Client: What surface does this minibinder cover on its target, a haemophore haem-binding domain-containing protein from Nocardia?

Consultant: A largely helical patch, with hydrophobic side chains in the middle and polar ones around the rim.

Client: Here are the starting sequences.

Target: MRKTILVSAAFATVISGYTLVSASAASAADRAASCAEIVKISTKFNSDIDALNGDDPQYTAKLKTVYKGTSASFTDVAAKSDDGELKRTINTAADQMNRLSSESDEVFLKTPQDKNSEFMQALVKLDNACPTA

Binder: NEEEEEEEVEEKLKKLKREVPFLYGIMMPYLNRLPKGKRYLIKEFVDELIKDYEEYKKKGELSKFAEKLLERLDKIEEKIKKE

Predicted structure:
């Protein structure tokens, strides 16, 4: 009668072995990992800005470089993220940061002040999707 | 006195840097480039923003804080235009 016991034990073992990795748990873990990286990048973005000298004649150019670097980092996170709304949200924010860093200094400095700009809407959406720790 | 006010503003900015680092990095370039004669507006902005942060945190509504921050930046711009 070992056949019945082996079948039951084998199914229970196989099912238990998959409890750590389900489609739902994997999706939640992916979103959590992606948001943790976004928060880390945002902290570095903040620190990079604090390191800039506000009186530097090159302040705006250096700030644009910080935006480009942050955009590249967001793109790297999105590349590792599962397909879905979070990936699209991260990529949209990265794209908006990169595009803005290529604008004239006037547009670059004024756009973050405009709550209706595509740039600010993308960043607010990202912030809402990955609430800061 | 001015020295005490600057220290209070700096401590509140450090709190915002810790609590909302991405939004801090968005607002600081604007504040850092304010004309010398307009920098007095920074204290009022930071004071009000801290109150907003604490209120939204208490209500569990921090997701709305980003929009409020942007509204307050617009108000600084309006005050500058009124000279």
């Amino acid at each position: 009668m070992r056949k019945t016991i082996l079948v039951s034990a084998a199914f229970a073992t196989v099912i238990s072995g998959y409890t750590l990795v389900s489609a739902s748990a994997a999706s939640a873990a992916d979103r959590a990992a992606s948001c943790a990286e976004i928060v880390k990048i945002s902290t570095k973005f903040n620190s990079d800005i604090d390191a800039l000298n506000g009186d530097d004649p090159q302040y705006t150019a250096k700030l644009k470089t910080v935006y480009k670097g942050t955009s590249a980092s967001f793109t790297d996170v999105a590349a590792k993220s599962d397909d879905g709304e979070l990936k699209r949200t991260i990529n949209t924010a990265a794209d908006q940061m990169n595009r803005l860093s290529s604008e004239s200094d006037e547009v670059f400095l004024k756009t973050p002040q405009d709550k209706n700009s595509e740039f600010m809407q993308a960043l607010v959406k990202l912030d809402n999707a990955c609430p800061t720790a | 006195n001015e020295e005490e006010e600057e220290e209070e503003v700096e401590e509140k900015l450090k709190k915002l840097k810790r609590e909302v680092p991405f939004l801090y990095g968005i607002m600081m370039p604007y504040l850092n480039r304010l004309p010398k004669g307009k920098r007095y507006l920074i204290k009022e902005f930071v004071d009000e923003l801290i109150k907003d942060y604490e209120e939204y945190k208490k209500k569990g509504e921090l997701s709305k804080f980003a929009e409020k921050l942007l509204e307050r930046l617009d108000k600084i711009e309006e005050k500058i235009k009124k000279e």

Where do they meet?

Consultant: Mostly along the binder's second helix. Its Phe22 and Ile26 rest against the target's Phe45 and Leu123, while its Lys17 and Tyr24 engage the target's Asn46 and Asp50. All structures here are predicted, and each effect comes from comparing computed interfaces, with nothing measured. Each mutant is judged against the template, the best binder so far.

Client: What does Y30L+R33E do to the binder?

Consultant: Predicted affinity decreases. In the template, Tyr30 lies against the target's Gln113 and Arg33 against its Tyr59. The mutant cannot be placed reliably, so the lost ring and the reversed charge both remain suspects.

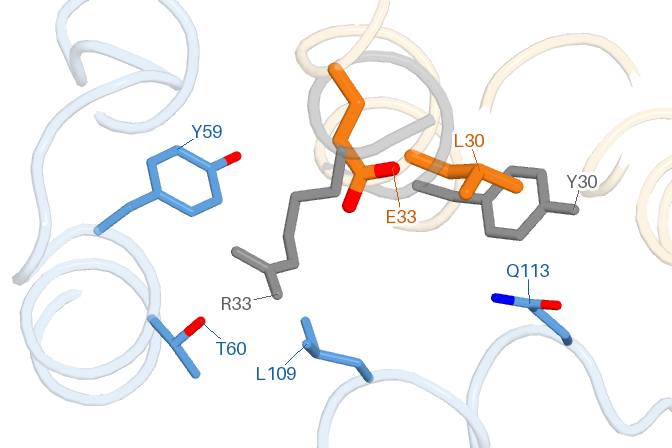
Y30L and R33E near target Tyr59 and Gln113, with old side chains gray, new ones orange and target residues blue. Only one of the repeated predictions is pictured each time, with dashes for its possible hydrogen bonds; the discussion ignores those that don't recur across predictions.

Client: And M28W+N32D+R33K?

Consultant: It is less likely to bind, by the model. Met28 only grazes the target's Ile49, and Asn32 and Arg33 sit by its Tyr59. Adding bulk and charge here may disturb the fit, but no dependable binding mode emerges to show how.

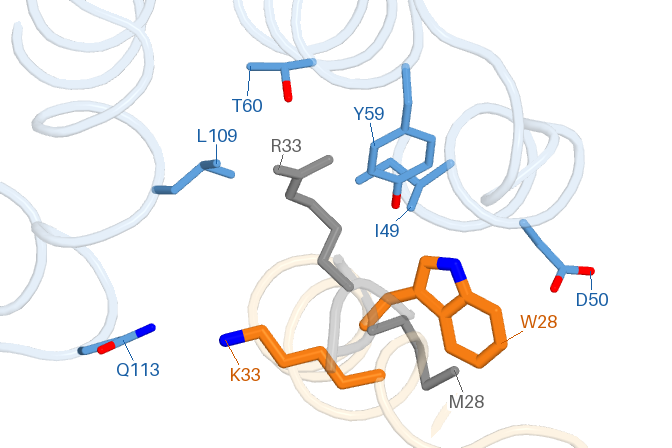
M28W and R33K near target Ile49 and Tyr59.

Client: What about K17F+P29F?

Consultant: The pair is computed to be unfavorable, with an uncertain placement. Phenylalanine cannot reproduce Lys17's salt bridge to the target's Asp50, and it may be too large for Pro29's spot among the target's Ile49, Tyr59 and Leu63.

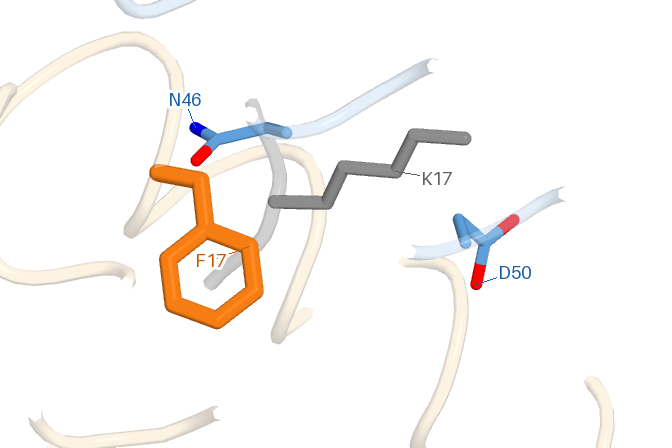
K17F beside target Asn46 and Asp50.

Client: How does N32Q fare?

Consultant: Predicted affinity increases greatly, and this becomes the template. Where asparagine just brushes the target's Tyr59, glutamine rests on it and hydrogen-bonds to it and to the backbone of Ile49 and Leu52. The extra methylene probably brings the amide within reach in this orientation. The binder's Arg39 also gains a salt bridge to the target's Asp55, while its Glu19 loses a backbone hydrogen bond to Thr132.

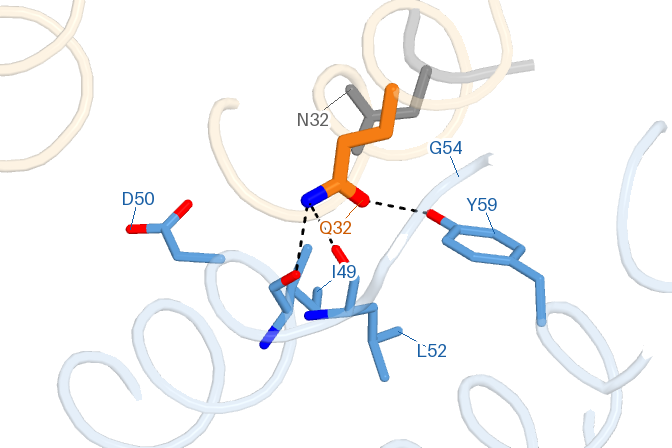
N32Q among target Ile49, Leu52 and Tyr59.

Client: Next, K17T+P21E+R39K?

Consultant: By the model, it is far less likely to bind, and its position is unresolved. Lys17 and Arg39 form salt bridges to the target's Asp50 and Asp55, and Pro21 nestles against its Ser42 and Thr132. Threonine gives up a charge and glutamate adds an acid near the target's Asp127, so either could contribute.

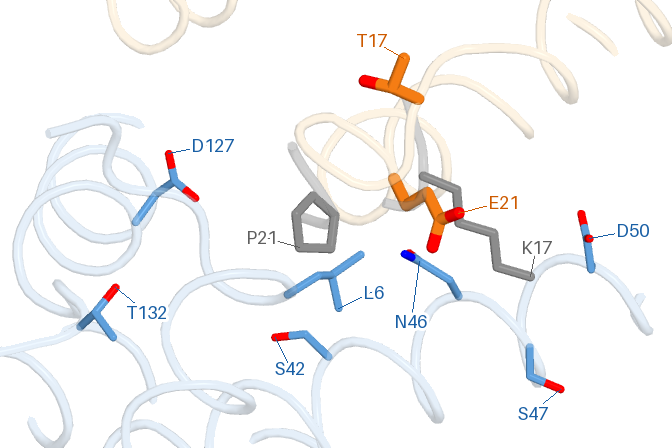
K17T and P21E near target Ser42, Asn46, Asp50 and Asp127.

Client: What happens with Y24L+Q32A+L70I?

Consultant: That is computed to be strongly unfavorable. Tyr24's hydrogen bond to the target's Asp50 disappears, as do Gln32's bonds around Tyr59, and neither replacement keeps a stable contact. Ile70 still meets the target's Lys115 and Met120, so the missing polar groups are the likelier cause.

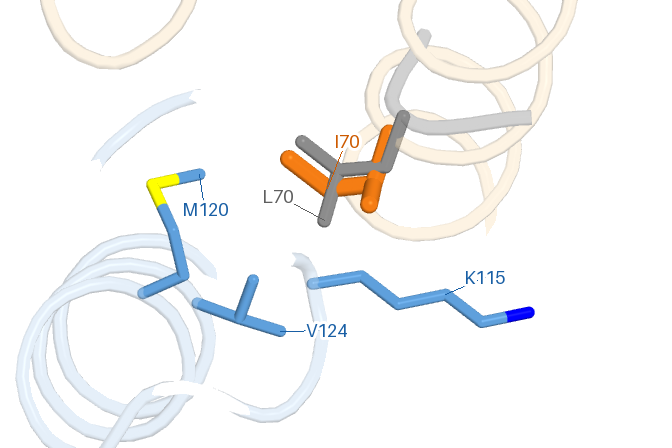
L70I near target Lys115 and Met120, with the old binder overlaid on the new pose.

Client: And R33M+D74K?

Consultant: It is much more likely to bind, by the model, and becomes the template. Met33 keeps arginine's contacts with the target's Tyr59 and Leu109, offering those greasy neighbors an uncharged chain. Lys74, on the fourth helix, leans on the target's Gln113, which aspartate hardly reaches. The binder also shifts, bringing its Phe22 against the target's Met120 and Val124. The credit cannot be divided between the mutations.

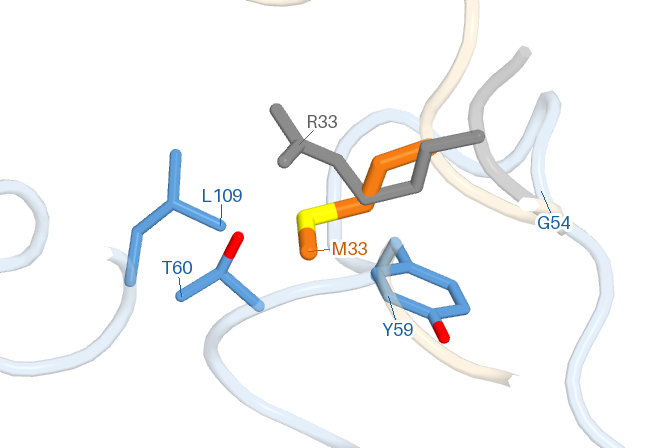
R33M near target Tyr59 and Leu109.

Client: What of F22L+M28I+K74L?

Consultant: Predicted affinity decreases. The binder moves, and Leu22 meets the target's Phe45, Phe74 and Leu126 while giving up Met120, Val124 and Asp127. Ile28 settles against the target's Ile49, but Leu74 nearly lets go of Gln113. With contacts both gained and lost, no single cause stands out.

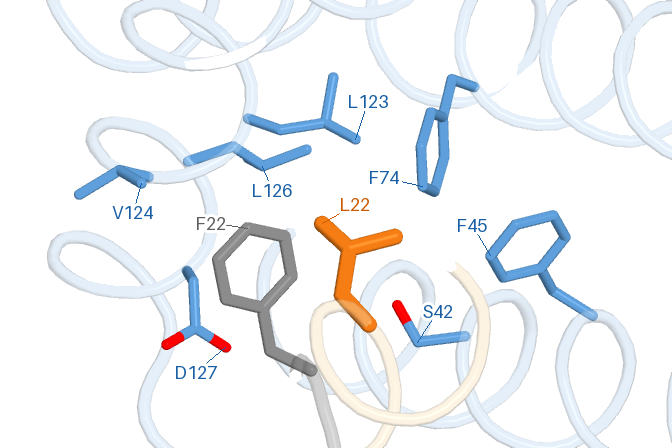
F22L among target Phe45, Phe74, Leu123 and Leu126.

Client: How about Q32F+K81L?

Consultant: The combination is computed to be highly unfavorable. The binder docks differently, with Phe32 against the target's Val7 and Phe11. A phenyl ring cannot make Gln32's hydrogen bonds to the target's Ile49 and Tyr59, and Leu81 loses lysine's salt bridge to its Glu106. Both losses may weaken the earlier arrangement.

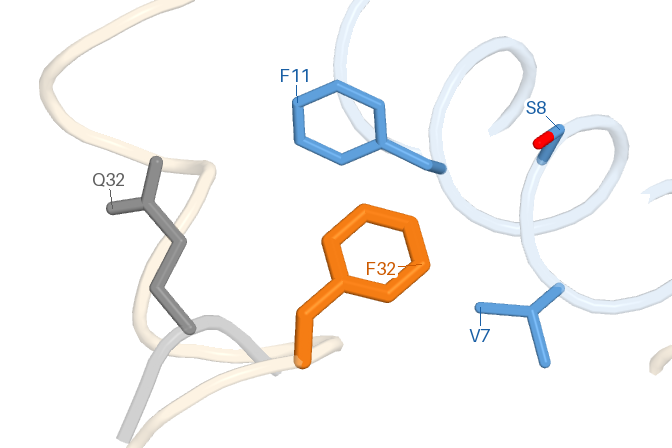
Q32F near target Val7 and Phe11, with the old binder overlaid on the new pose.

Client: And K17R+R39W+L73Y?

Consultant: Predicted affinity decreases sharply, with no trustworthy placement. Arg17 could in principle still pair with the target's Asp50, but Trp39 cannot replace the salt bridge to Asp55. Tyr73 adds bulk where leucine only skims the target's Gln113. Which matters most is unclear.

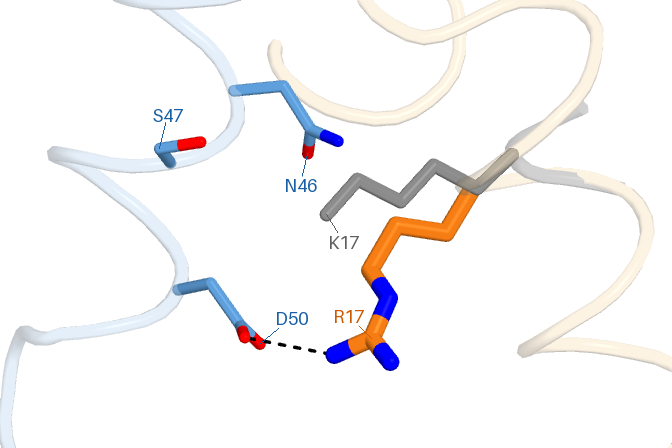
K17R beside target Asn46 and Asp50.

Client: What does E6K+K58E+S63E do?

Consultant: It is computed to be favorable and becomes the template. Positions 6 and 58 make no lasting target contact before or after, and Glu63 merely grazes the target's Val124, so direct contacts do not explain the gain. The binder shifts: Lys17 meets the target's Asn46, Pro21 meets Ser42, and Arg18 makes a backbone hydrogen bond to Thr132, while Phe22 leaves Met120 and Val124.

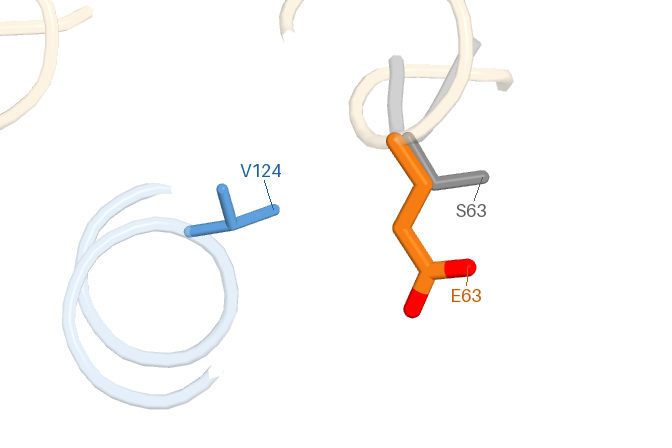
S63E near target Val124, with the old binder overlaid on the new pose.

Client: Then Y24P+Y30L+Q32N?

Consultant: This mutant is far less likely to bind, by the model. Pro24 loses the hydrogen bond to the target's Asp50 and may strain its helix. Leu30 touches the target's Pro112 and Gln113 but lacks tyrosine's hydroxyl for bonding to the Leu109 backbone. Asn32 loses hold of the target as the binder shifts.

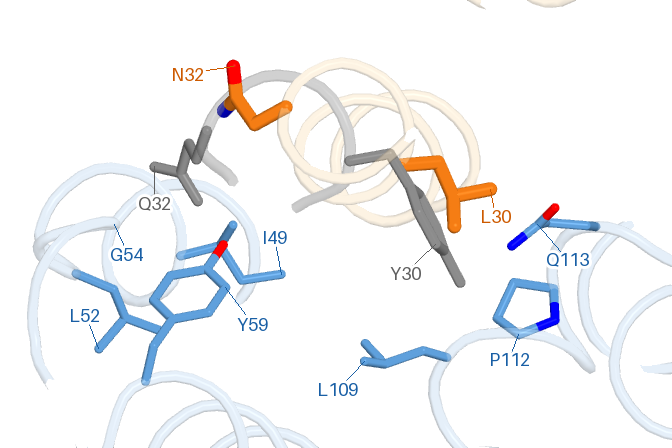
Y30L and Q32N near target Ile49, Tyr59, Leu109 and Gln113.

Client: What about P21M alone?

Consultant: Predicted affinity decreases steeply, and the complex is no longer well defined. Pro21 sits against the target's Ser42, with its backbone hydrogen-bonded to Asn46. Its compact, rigid ring probably shapes the start of the second helix in a way that flexible methionine cannot.

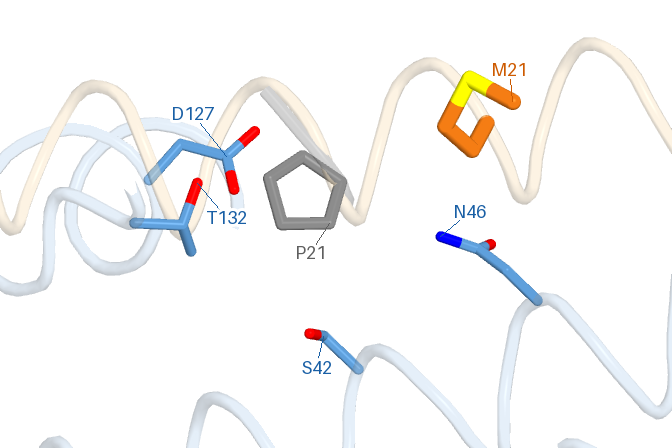
P21M near target Ser42 and Asn46, with the mutant overlaid on the template's pose.

Client: And G25K?

Consultant: It is computed to be very unfavorable, leaving no clear binding mode. Gly25 lies close enough to the target's Asn46 for a backbone hydrogen bond. There is probably no room for lysine where the helices approach so tightly.

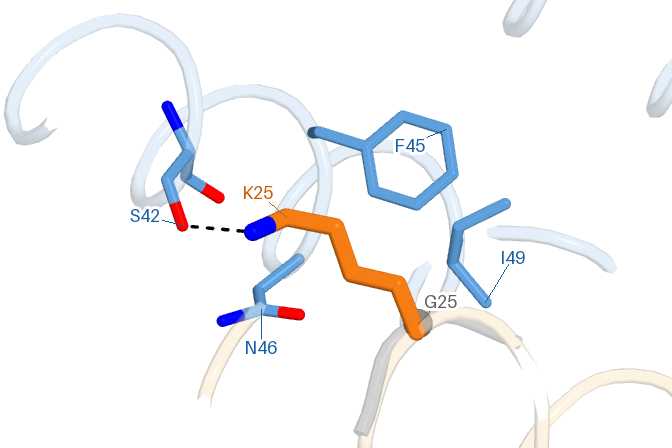
G25K facing target Phe45, Asn46 and Ile49.

Client: How does V20I+P21T do?

Consultant: The model makes it much less likely to bind. Thr21 keeps proline's contacts with the target's Ser42 and Asn46, while Ile20, in the preceding loop, loses valine's faint touch on Asp127. The binder's Phe22, however, loses the target's Ile38 and Asp127, suggesting that this turn helps seat its aromatic neighbor.

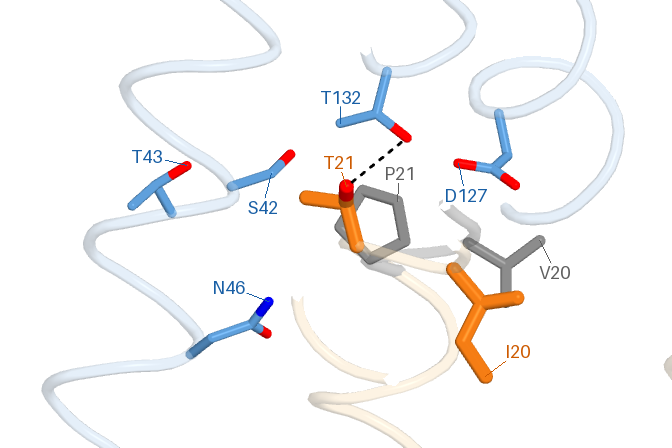
V20I and P21T near target Ser42, Asn46 and Asp127.

Client: What about Q32N by itself?

Consultant: Predicted affinity is essentially unchanged, and the template keeps glutamine. Asn32 loses the target's Ile49 but still rests on Tyr59 and hydrogen-bonds to it. The binder has shifted since glutamine came in, which may let the shorter amide reach. This also points to Y24P or Y30L as the main trouble in their shared mutant.

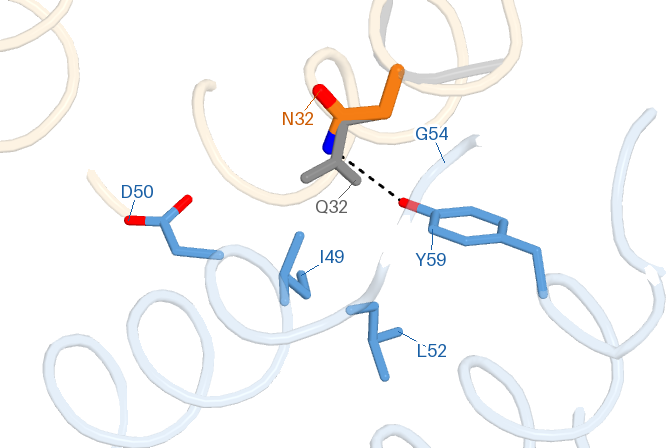
Q32N beside target Ile49 and Tyr59.

Client: And F22Y+I26L+R39Y?

Consultant: Predicted affinity decreases substantially. Tyr22 leaves the pocket lined by the target's Phe45, Phe74, Leu123 and Leu126 and hydrogen-bonds to the Cys130 backbone, perhaps because a hydroxyl is costly to bury. Leu26 loses the target's Leu123, and Tyr39 forfeits the salt bridge to Asp55. Any of these could contribute.

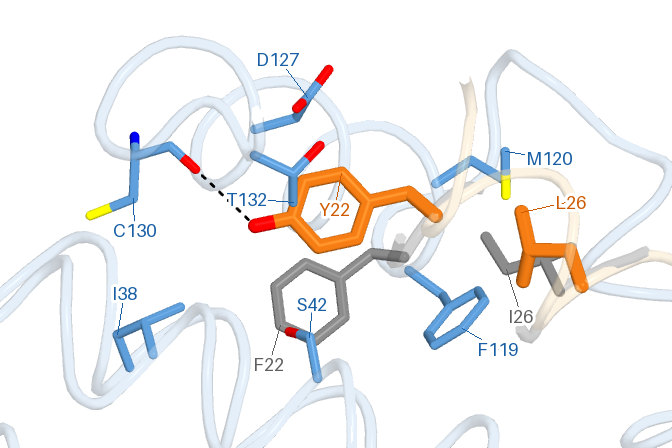
F22Y and I26L near target Ser42, Phe119, Met120 and Cys130.

Client: What does V20S+L70F give?

Consultant: It is computed to be markedly unfavorable. Ser20, like valine, only brushes the target's Asp127, and Phe70 trades the target's Lys115 for Pro112. The binder's Phe22 and Leu23 both lose backbone hydrogen bonds to Asp127. A looser loop or the larger ring might unseat them.

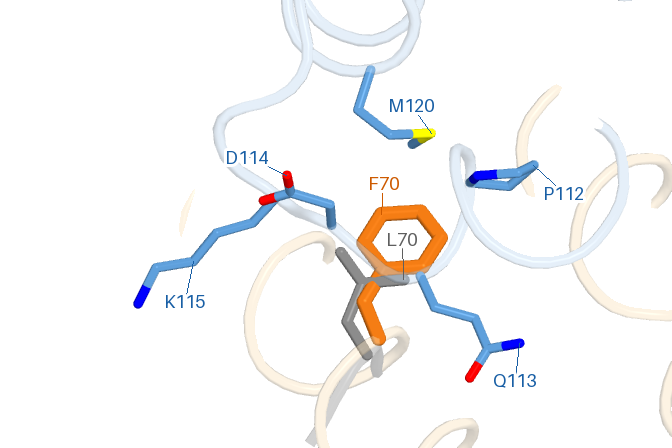
L70F among target Pro112, Gln113, Lys115 and Met120.

Client: Which design comes out best overall?

Consultant: The one carrying E6K+N32Q+R33M+K58E+S63E+D74K. It has a confidently modelled interface and is far more likely to bind than the start, by the model.

Final sequence: NEEEEKEEVEEKLKKLKREVPFLYGIMMPYLQMLPKGKRYLIKEFVDELIKDYEEYKEKGELEKFAEKLLERLKKIEEKIKKE

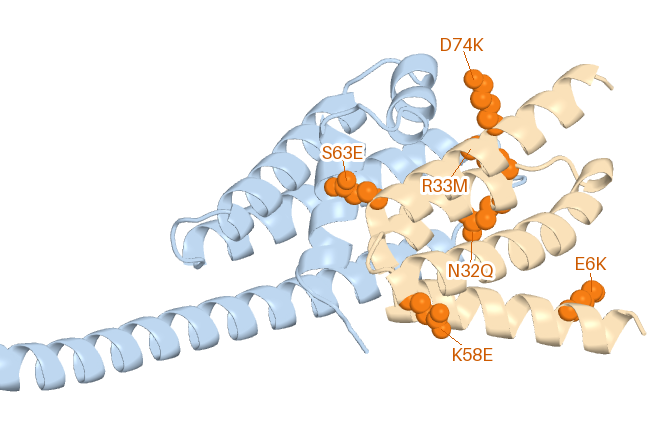
The final complex, with the target pale blue, the binder pale orange and side chains that differ from the start as orange spheres.

Client: So what does this target want from a binder?

Consultant: The predictions favor a closely fitted helix, with Phe22 in the hydrophobic pocket, Ile26 against the target's Phe119, Met120 and Leu123, and compact Pro29 by its Ile49 and Leu63. The best-isolated preferences are proline over methionine at binder position 21, glycine over lysine at 25, and the lengthening to glutamine at 32, although asparagine does about as well there in the final design.

Evidence for the rim comes from combined mutations and is less certain. The predictions favor positive charges at binder positions 17 and 39 facing the target's Asp50 and Asp55, hydrogen-bonding tyrosines at 24 and 30, Met33 beside the target's Tyr59, and Leu70 against its Met120. They disfavor crowding the tight helix contact, altering the Val20–Pro21 turn, adding a hydroxyl at 22, and trading the rim's polar partners for hydrophobic side chains.